The surface this minibinder covers on its target, a probable chorismate pyruvate-lyase from Gammaproteobacteria, is a patchwork of loops, helices and strands. Prolines, leucines and a tyrosine lie among numerous arginines.

Target sequence: MFSGFRPLPCYRISHPERRVVRHPGSLTRLLRGFSRERFNVEVLAEGITRPQASEALALGMPPRQLAWIREVHLCGDGCPWVRARTVIPVQSLRGPALALKQLGNRPLGTALFGARPWQRRDFQCGTITAPNRQRAMLARRSRFRRGPCTLLVTECFLPQLWQDTRTLPMRSHPIHSDRIRPL

Starting binder, 73 residues: GLSEEAKEELDEQLFFLPKEGRKIMKKLYELNEEYEENFEGDEDATEIREELDELYEKMVKQMKKVEEAANKD

Modelled complex:
């Protein structure tokens, strides 16, 4: 899935979706606000392996170097809304980043935006095309830094998100207080 | 534009790219920051958007080159 990430200027995304894709804070908090009953994280895979070439490029790491890689679904009301991939170069698995391996079913956003936040860098809007060559899905990618540690987060907005929230005031954001929010 | 510290960080981050790719990435980051600071929401800022569109296309080509080289290895 994530090998097909292609950067796209954010101004090319339609206004309603752009607000979601460009959400400045924790996507977890945004999605929890959209959910009616529950929000949960479903871990699909995690472990040490070789990142994709485009991920190594975004992180500035040698292409053959290993990383801790975690893929999850961020689920609202039992439905996968976002598929997220986190890449942590093994050299970054020290100090504050070691705790990120211990997340289990907890959302990454609580660690990145907590009391000692990581700095978001190199934010990119983009698209991902599924392997079966269906329509491209909106995505975003950010590098995060804290001291000498860096990591990459790529989030793919699944079609069910848009369908499940089409009638919600996400275009107006009545549950979420970000209608015209500072970045 | 990017601060001196930010430029040095990009140089360290991008060291493994071919020289052409590094130039494209630096220019994209600089121009995108200028756009977000000075032109976001400005419907008349077509020149900077066209320049950004071109840089994004070049960046995608560089990403494809990197992916192709990695797959051969």

All structures and binding outcomes here come from a prediction model, with nothing measured in the lab. Each trial edits the current lead, the best design so far, and is judged against it.

Problem: What happens when binder Arg49, in helix 3, changes to Phe?

Solution: Predicted binding is far weaker. Arg49 lies against target Tyr11 and forms a backbone hydrogen bond with it. A phenyl ring could in principle stack on a tyrosine, but this variant cannot be placed reliably on the target. The starting design remains the current lead.

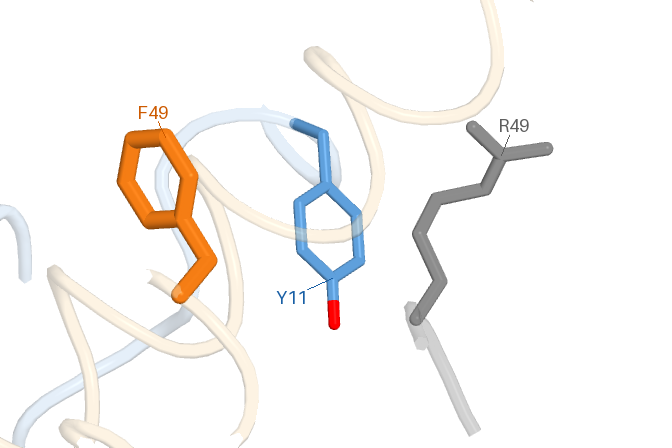
Arg49 to Phe, overlaid on the earlier pose beside target Tyr11, with the old side chain gray, the new one orange and the target blue. In every panel, a dashed line is a polar contact in that particular model; a bond that most other predictions lack is treated as absent in the text.

Problem: How does Glu67 to Leu, further along binder helix 3, fare?

Solution: The edit is expected to reduce affinity and is dropped. Glu67 forms a salt bridge with target Arg6, which uncharged leucine cannot do. That loss is a plausible cause, although the new binding geometry is uncertain.

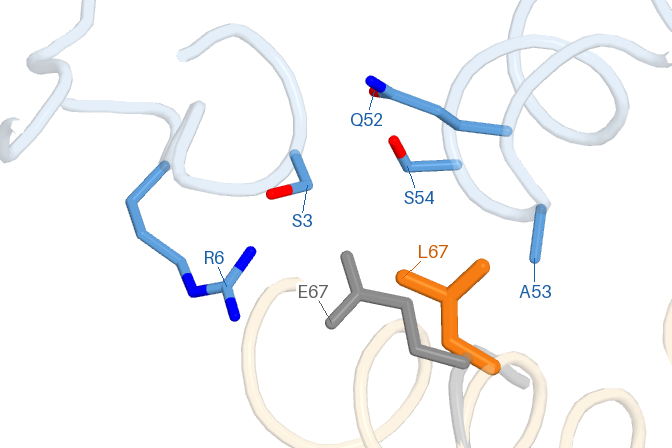
Glu67 to Leu, overlaid on the earlier pose near target Arg6, Ala53 and Ser54.

Problem: What does Tyr56 to Trp do in the same binder helix?

Solution: The predicted effect is strongly negative, so tyrosine stays. Its ring rests on a target loop made of Pro7, Leu8 and Pro9, and aromatic faces pair well with prolines. Tryptophan yields no dependable pose, perhaps because its larger ring does not fit there.

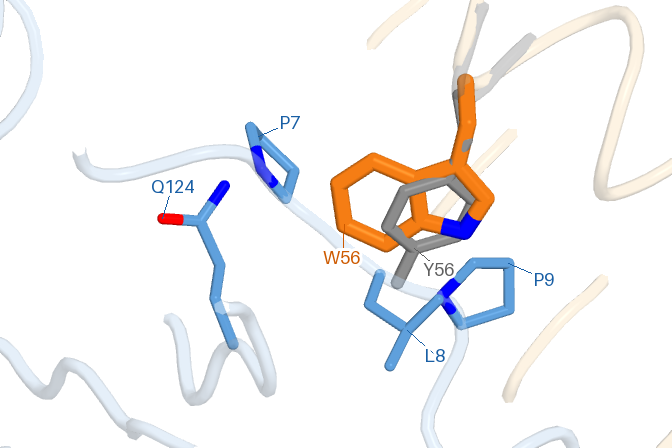
Tyr56 to Trp, with target Pro7, Leu8, Pro9 and Gln124.

Problem: What about Arg49 to Trp in the binder?

Solution: Predicted binding is much weaker, and the edit is set aside. As with phenylalanine, the model cannot settle on a complex. The spot beside target Tyr11 may need arginine's flexibility or charge, and neither ring offers those.

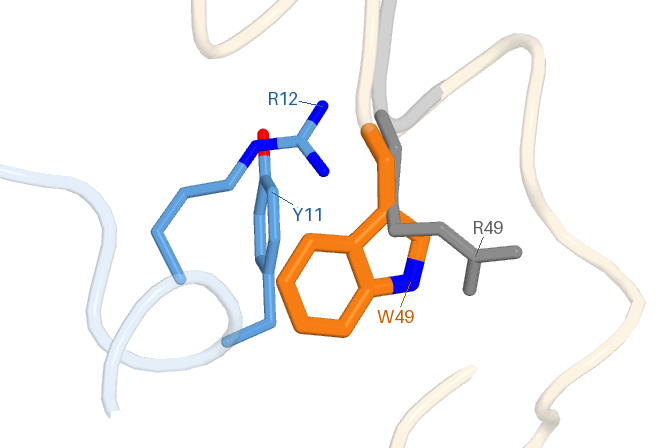
Arg49 to Trp, overlaid on the earlier pose with target Tyr11 and Arg12.

Problem: What follows from Phe16 to Tyr, in the loop after binder helix 1?

Solution: Predicted binding is stronger, and this variant becomes the current lead. Phe16 touched target Gly60 and Met61, whereas the tyrosine, with its added hydroxyl, has no consistent partner at this stage. The binder shifts, bringing its Met25, Val60 and Asp73 against target Ala58, Pro7 and Arg64, respectively. Meanwhile binder Glu9 loses its salt bridges to target Arg121, Arg143 and Arg145. The gain may come from the repositioning, since the tyrosine's own contacts do not explain it.

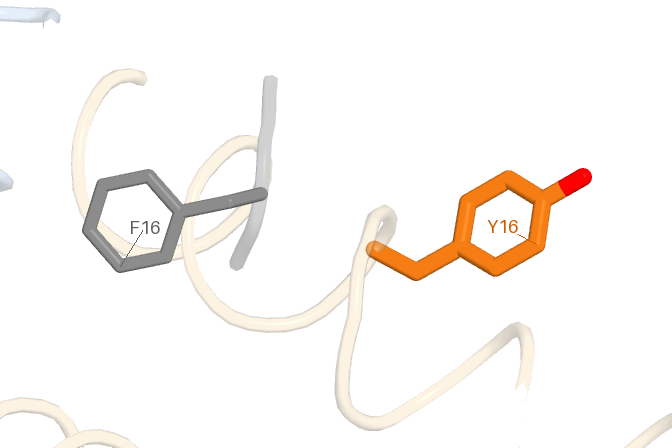
Phe16 to Tyr, with the old binder overlaid on the new pose.

Problem: How does the binder respond to Glu9 to Asp and Phe15 to Lys in helix 1, together with Met63 to Ile in helix 3?

Solution: The combination is expected to enhance affinity, and all three edits carry forward. The pose moves again. Where Glu9 had no lasting contact, the shorter Asp9 pairs with target Arg143 and Arg145. Lys15 grazes target Gly60, replacing a hydrophobic ring that had no regular partner. Ile63 keeps methionine's contact with target Pro7 but not with Phe5.

Elsewhere, binder Glu5 gains a salt bridge to target Arg121, and binder Gln13 hydrogen bonds to the backbone of target Ala58, while some packing is lost, including that of binder Met25. Better charge pairing is a reasonable explanation, but no single edit can take the credit.

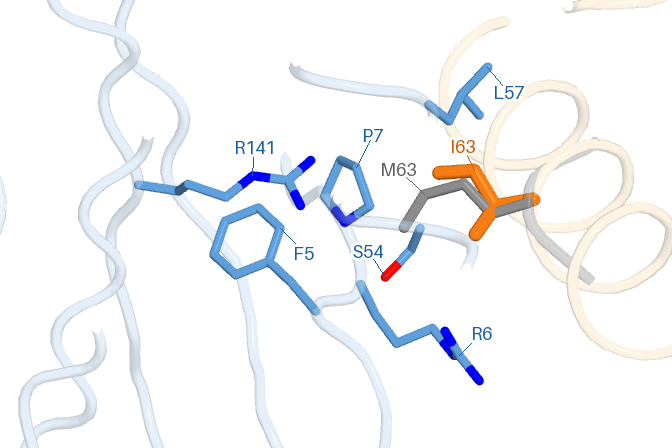
Met63 to Ile, with target residues including Phe5, Pro7, Ser54 and Leu57.

Problem: What comes of Asp9 to Tyr and Lys15 to Leu in binder helix 1, plus Leu28 to Tyr in helix 2?

Solution: Predicted binding is far weaker, and none of the edits is kept. Lys15 and Leu28 only brushed target Gly60 and Leu183, respectively, while Asp9 engaged target Arg143 and Arg145. Removing that negative charge is the obvious suspect, though simultaneous edits and an unreliable pose leave the cause open.

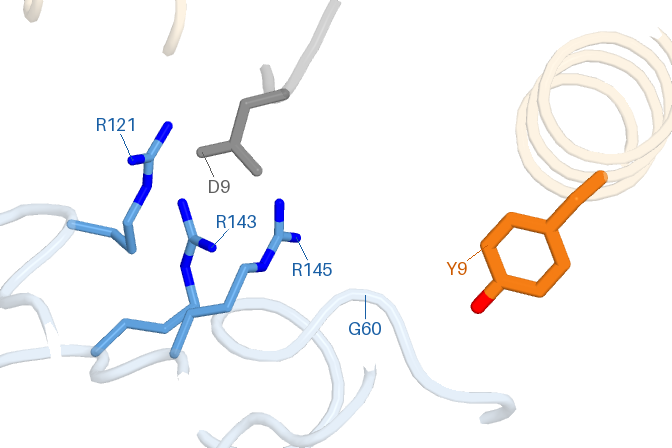
Asp9 to Tyr, overlaid on the earlier pose with target Gly60, Arg121, Arg143 and Arg145.

Problem: How does Arg49 to Ile affect the binder?

Solution: It is expected to reduce affinity sharply, so arginine remains. No convincing complex emerges. Isoleucine is short and branched, and probably cannot reproduce the way arginine's long chain lies against target Tyr11. Its failure suggests that ring bulk alone does not account for the earlier results here.

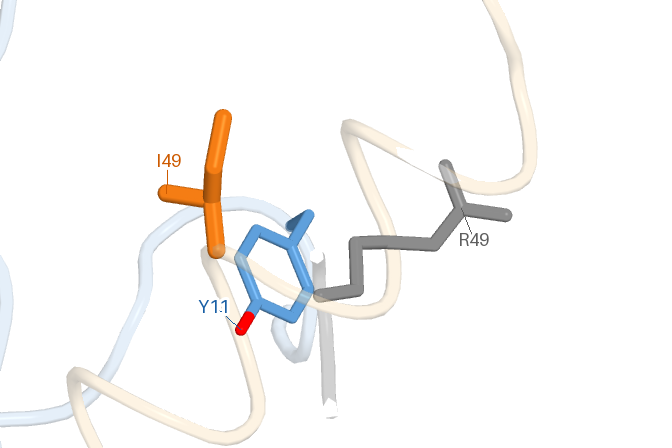
Arg49 to Ile, overlaid on the earlier pose beside target Tyr11.

Problem: What is the effect of Leu52 to Ile, a swap of isomers in binder helix 3?

Solution: The predicted effect is negative, and leucine is retained. Leu52 touches target Tyr11, and isoleucine reaches target Pro9 as well. However, the backbone hydrogen bond between binder Asp53 and target Tyr11 disappears, and binder Glu67 trades its salt bridge with target Arg6 for a hydrogen bond to target Ser54. The added packing apparently does not repay those polar losses.

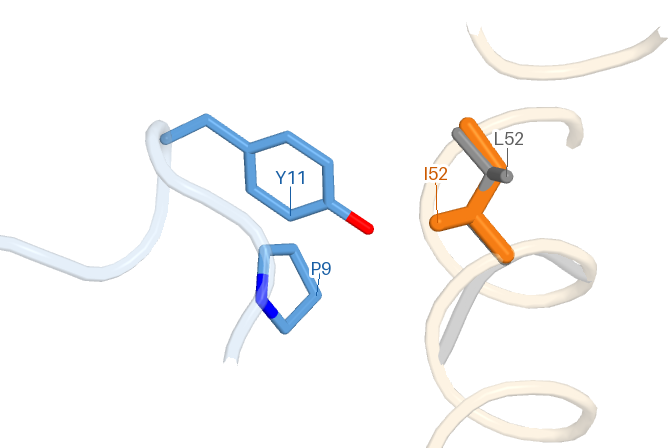
Leu52 to Ile, with target Pro9 and Tyr11.

Problem: What if the binder takes Glu33 to Asp in helix 2, Glu40 to Gln in the following loop, and Arg49 to Phe?

Solution: Together they make predicted binding much weaker, and the current lead stands. Glu33 formed a salt bridge with target Arg181, and Glu40 with target Arg22 and Arg179. The edits shorten one acid and neutralize the other, and the variant has no trustworthy pose. Arg49 to Phe, beside target Tyr11, was already damaging alone in the starting design, so the cost of the other two is unknown.

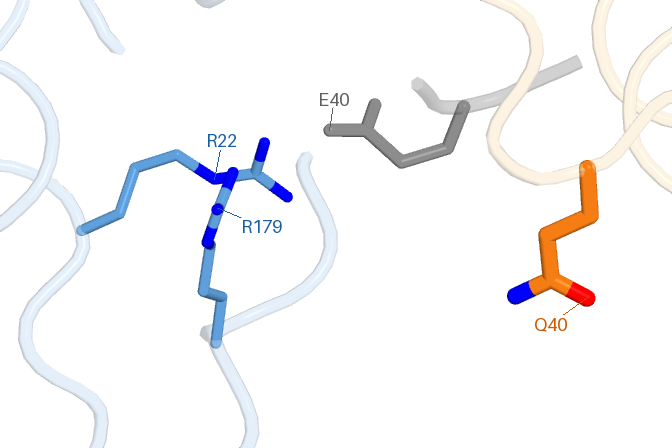
Glu40 to Gln, overlaid on the earlier pose with target Arg22 and Arg179.

Problem: Where does Glu67 to Tyr leave the binder?

Solution: The predicted effect is large and negative, and the edit is discarded. Tyrosine gives up the salt bridge to target Arg6 and finds no stable replacement. Binder Lys64 also leaves that arginine, while binder Val60 moves against it. With both leucine and tyrosine faring poorly, position 67 seems to need its negative charge.

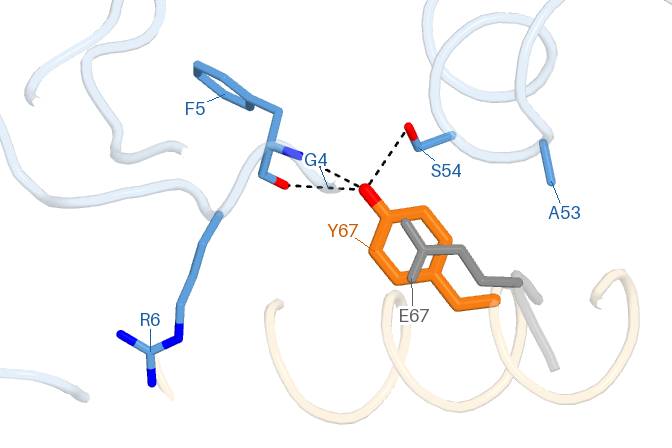
Glu67 to Tyr, with target residues including Arg6, Ala53 and Ser54.

Problem: What does Glu12 to Val do in binder helix 1?

Solution: This edit is expected to enhance affinity and joins the current lead. Glutamate only skimmed target Gly60, whereas valine nestles against target Leu59 and Arg143. Binder Glu5 adds packing and a backbone hydrogen bond with target Arg121, and binder Glu8 forms a salt bridge to the same residue. In exchange, binder Asp9 releases target Arg145, and binder Gln13 leaves target Ala58. A compact hydrophobic group appears to suit this spot, even with an arginine next door.

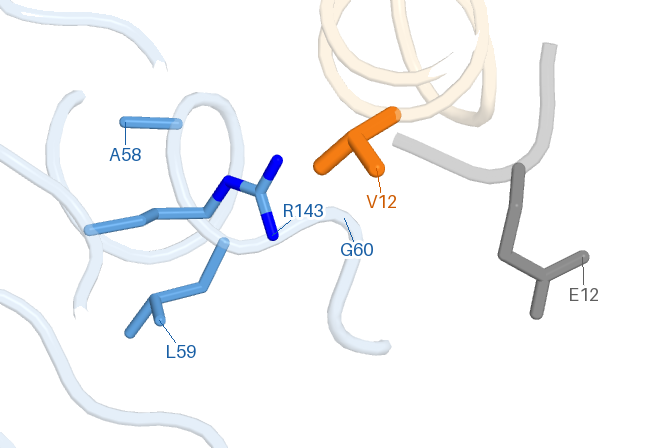
Glu12 to Val, with target Ala58, Leu59, Gly60 and Arg143.

Problem: And how does Val12 to Lys fare at that binder position?

Solution: Predicted binding is weaker, so valine stays. Lysine makes only glancing contact with target Gly60, and the neighboring changes reverse, including the new interactions with target Arg121. Long side chains of either charge behave alike here, which suggests that nonpolar packing is what counts.

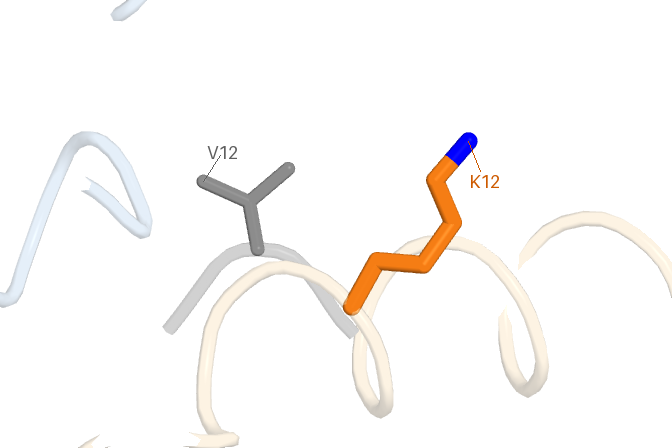
Val12 to Lys, with the old binder overlaid on the new pose.

Problem: What happens with Gln13 to Met, one residue along in the binder?

Solution: Predicted binding is essentially unchanged, and the current lead keeps glutamine. Its hydrogen bond to target Asp122 gives way to methionine packing against target Ala58, while binder Tyr29 gains a hydrogen bond to target Gln124. The exchanges seem to balance.

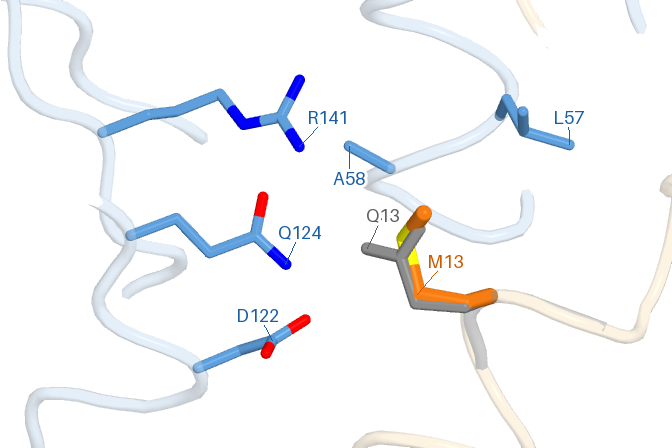
Gln13 to Met, with target residues including Ala58, Asp122 and Gln124.

Problem: How does Ile63 to Asn play out in binder helix 3?

Solution: The predicted effect is about neutral, and the edit is not adopted. Isoleucine sits against target Pro7, while the polar asparagine meets target Ser54. Binder Met59 picks up the proline contact and binder Glu57 pairs with target Arg6, possibly offsetting packing lost at binder Lys15, Leu17 and Tyr29.

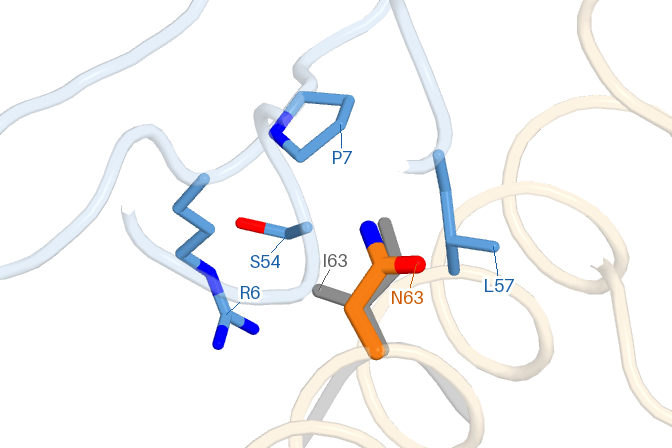
Ile63 to Asn, with target Arg6, Pro7, Ser54 and Leu57.

The best design overall carries Glu9 to Asp, Glu12 to Val, Phe15 to Lys, Phe16 to Tyr and Met63 to Ile. Its predicted binding is far stronger than that of the start, and its interface is modelled with confidence.

Final binder: GLSEEAKEDLDVQLKYLPKEGRKIMKKLYELNEEYEENFEGDEDATEIREELDELYEKMVKQIKKVEEAANKD

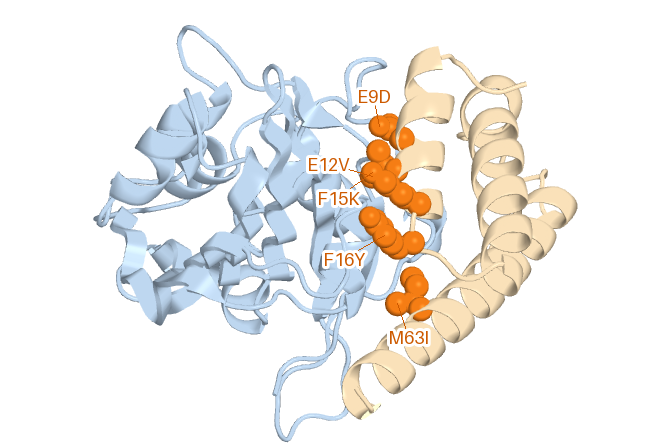
The final complex, with the target pale blue, the binder pale orange and side chains that differ from the start shown as orange spheres.

The predictions favor a binder whose helix 3 fits closely along the target's N-terminal stretch. That means Arg49 and Leu52 against target Tyr11, supported by binder Asp53, along with Tyr56 on the target's proline-rich loop and Glu67 opposite target Arg6.

On binder helix 1, they favor a small hydrophobic residue at position 12 against target Leu59, with acids at 5, 8 and 9 facing target Arg121, Arg143 and Arg145, though those acids were not tested individually. Tyrosine is preferred to phenylalanine at binder position 16, where it ends up lying along the target loop from Gly60 to Pro63. Binder positions 13 and 63 accept both the polar and nonpolar residues tried.

The binder edits to avoid, according to the predictions, are aromatic or branched hydrophobic replacements at 49, isoleucine at 52, a larger ring at 56, loss of the acid at 67 and long charged side chains at 12.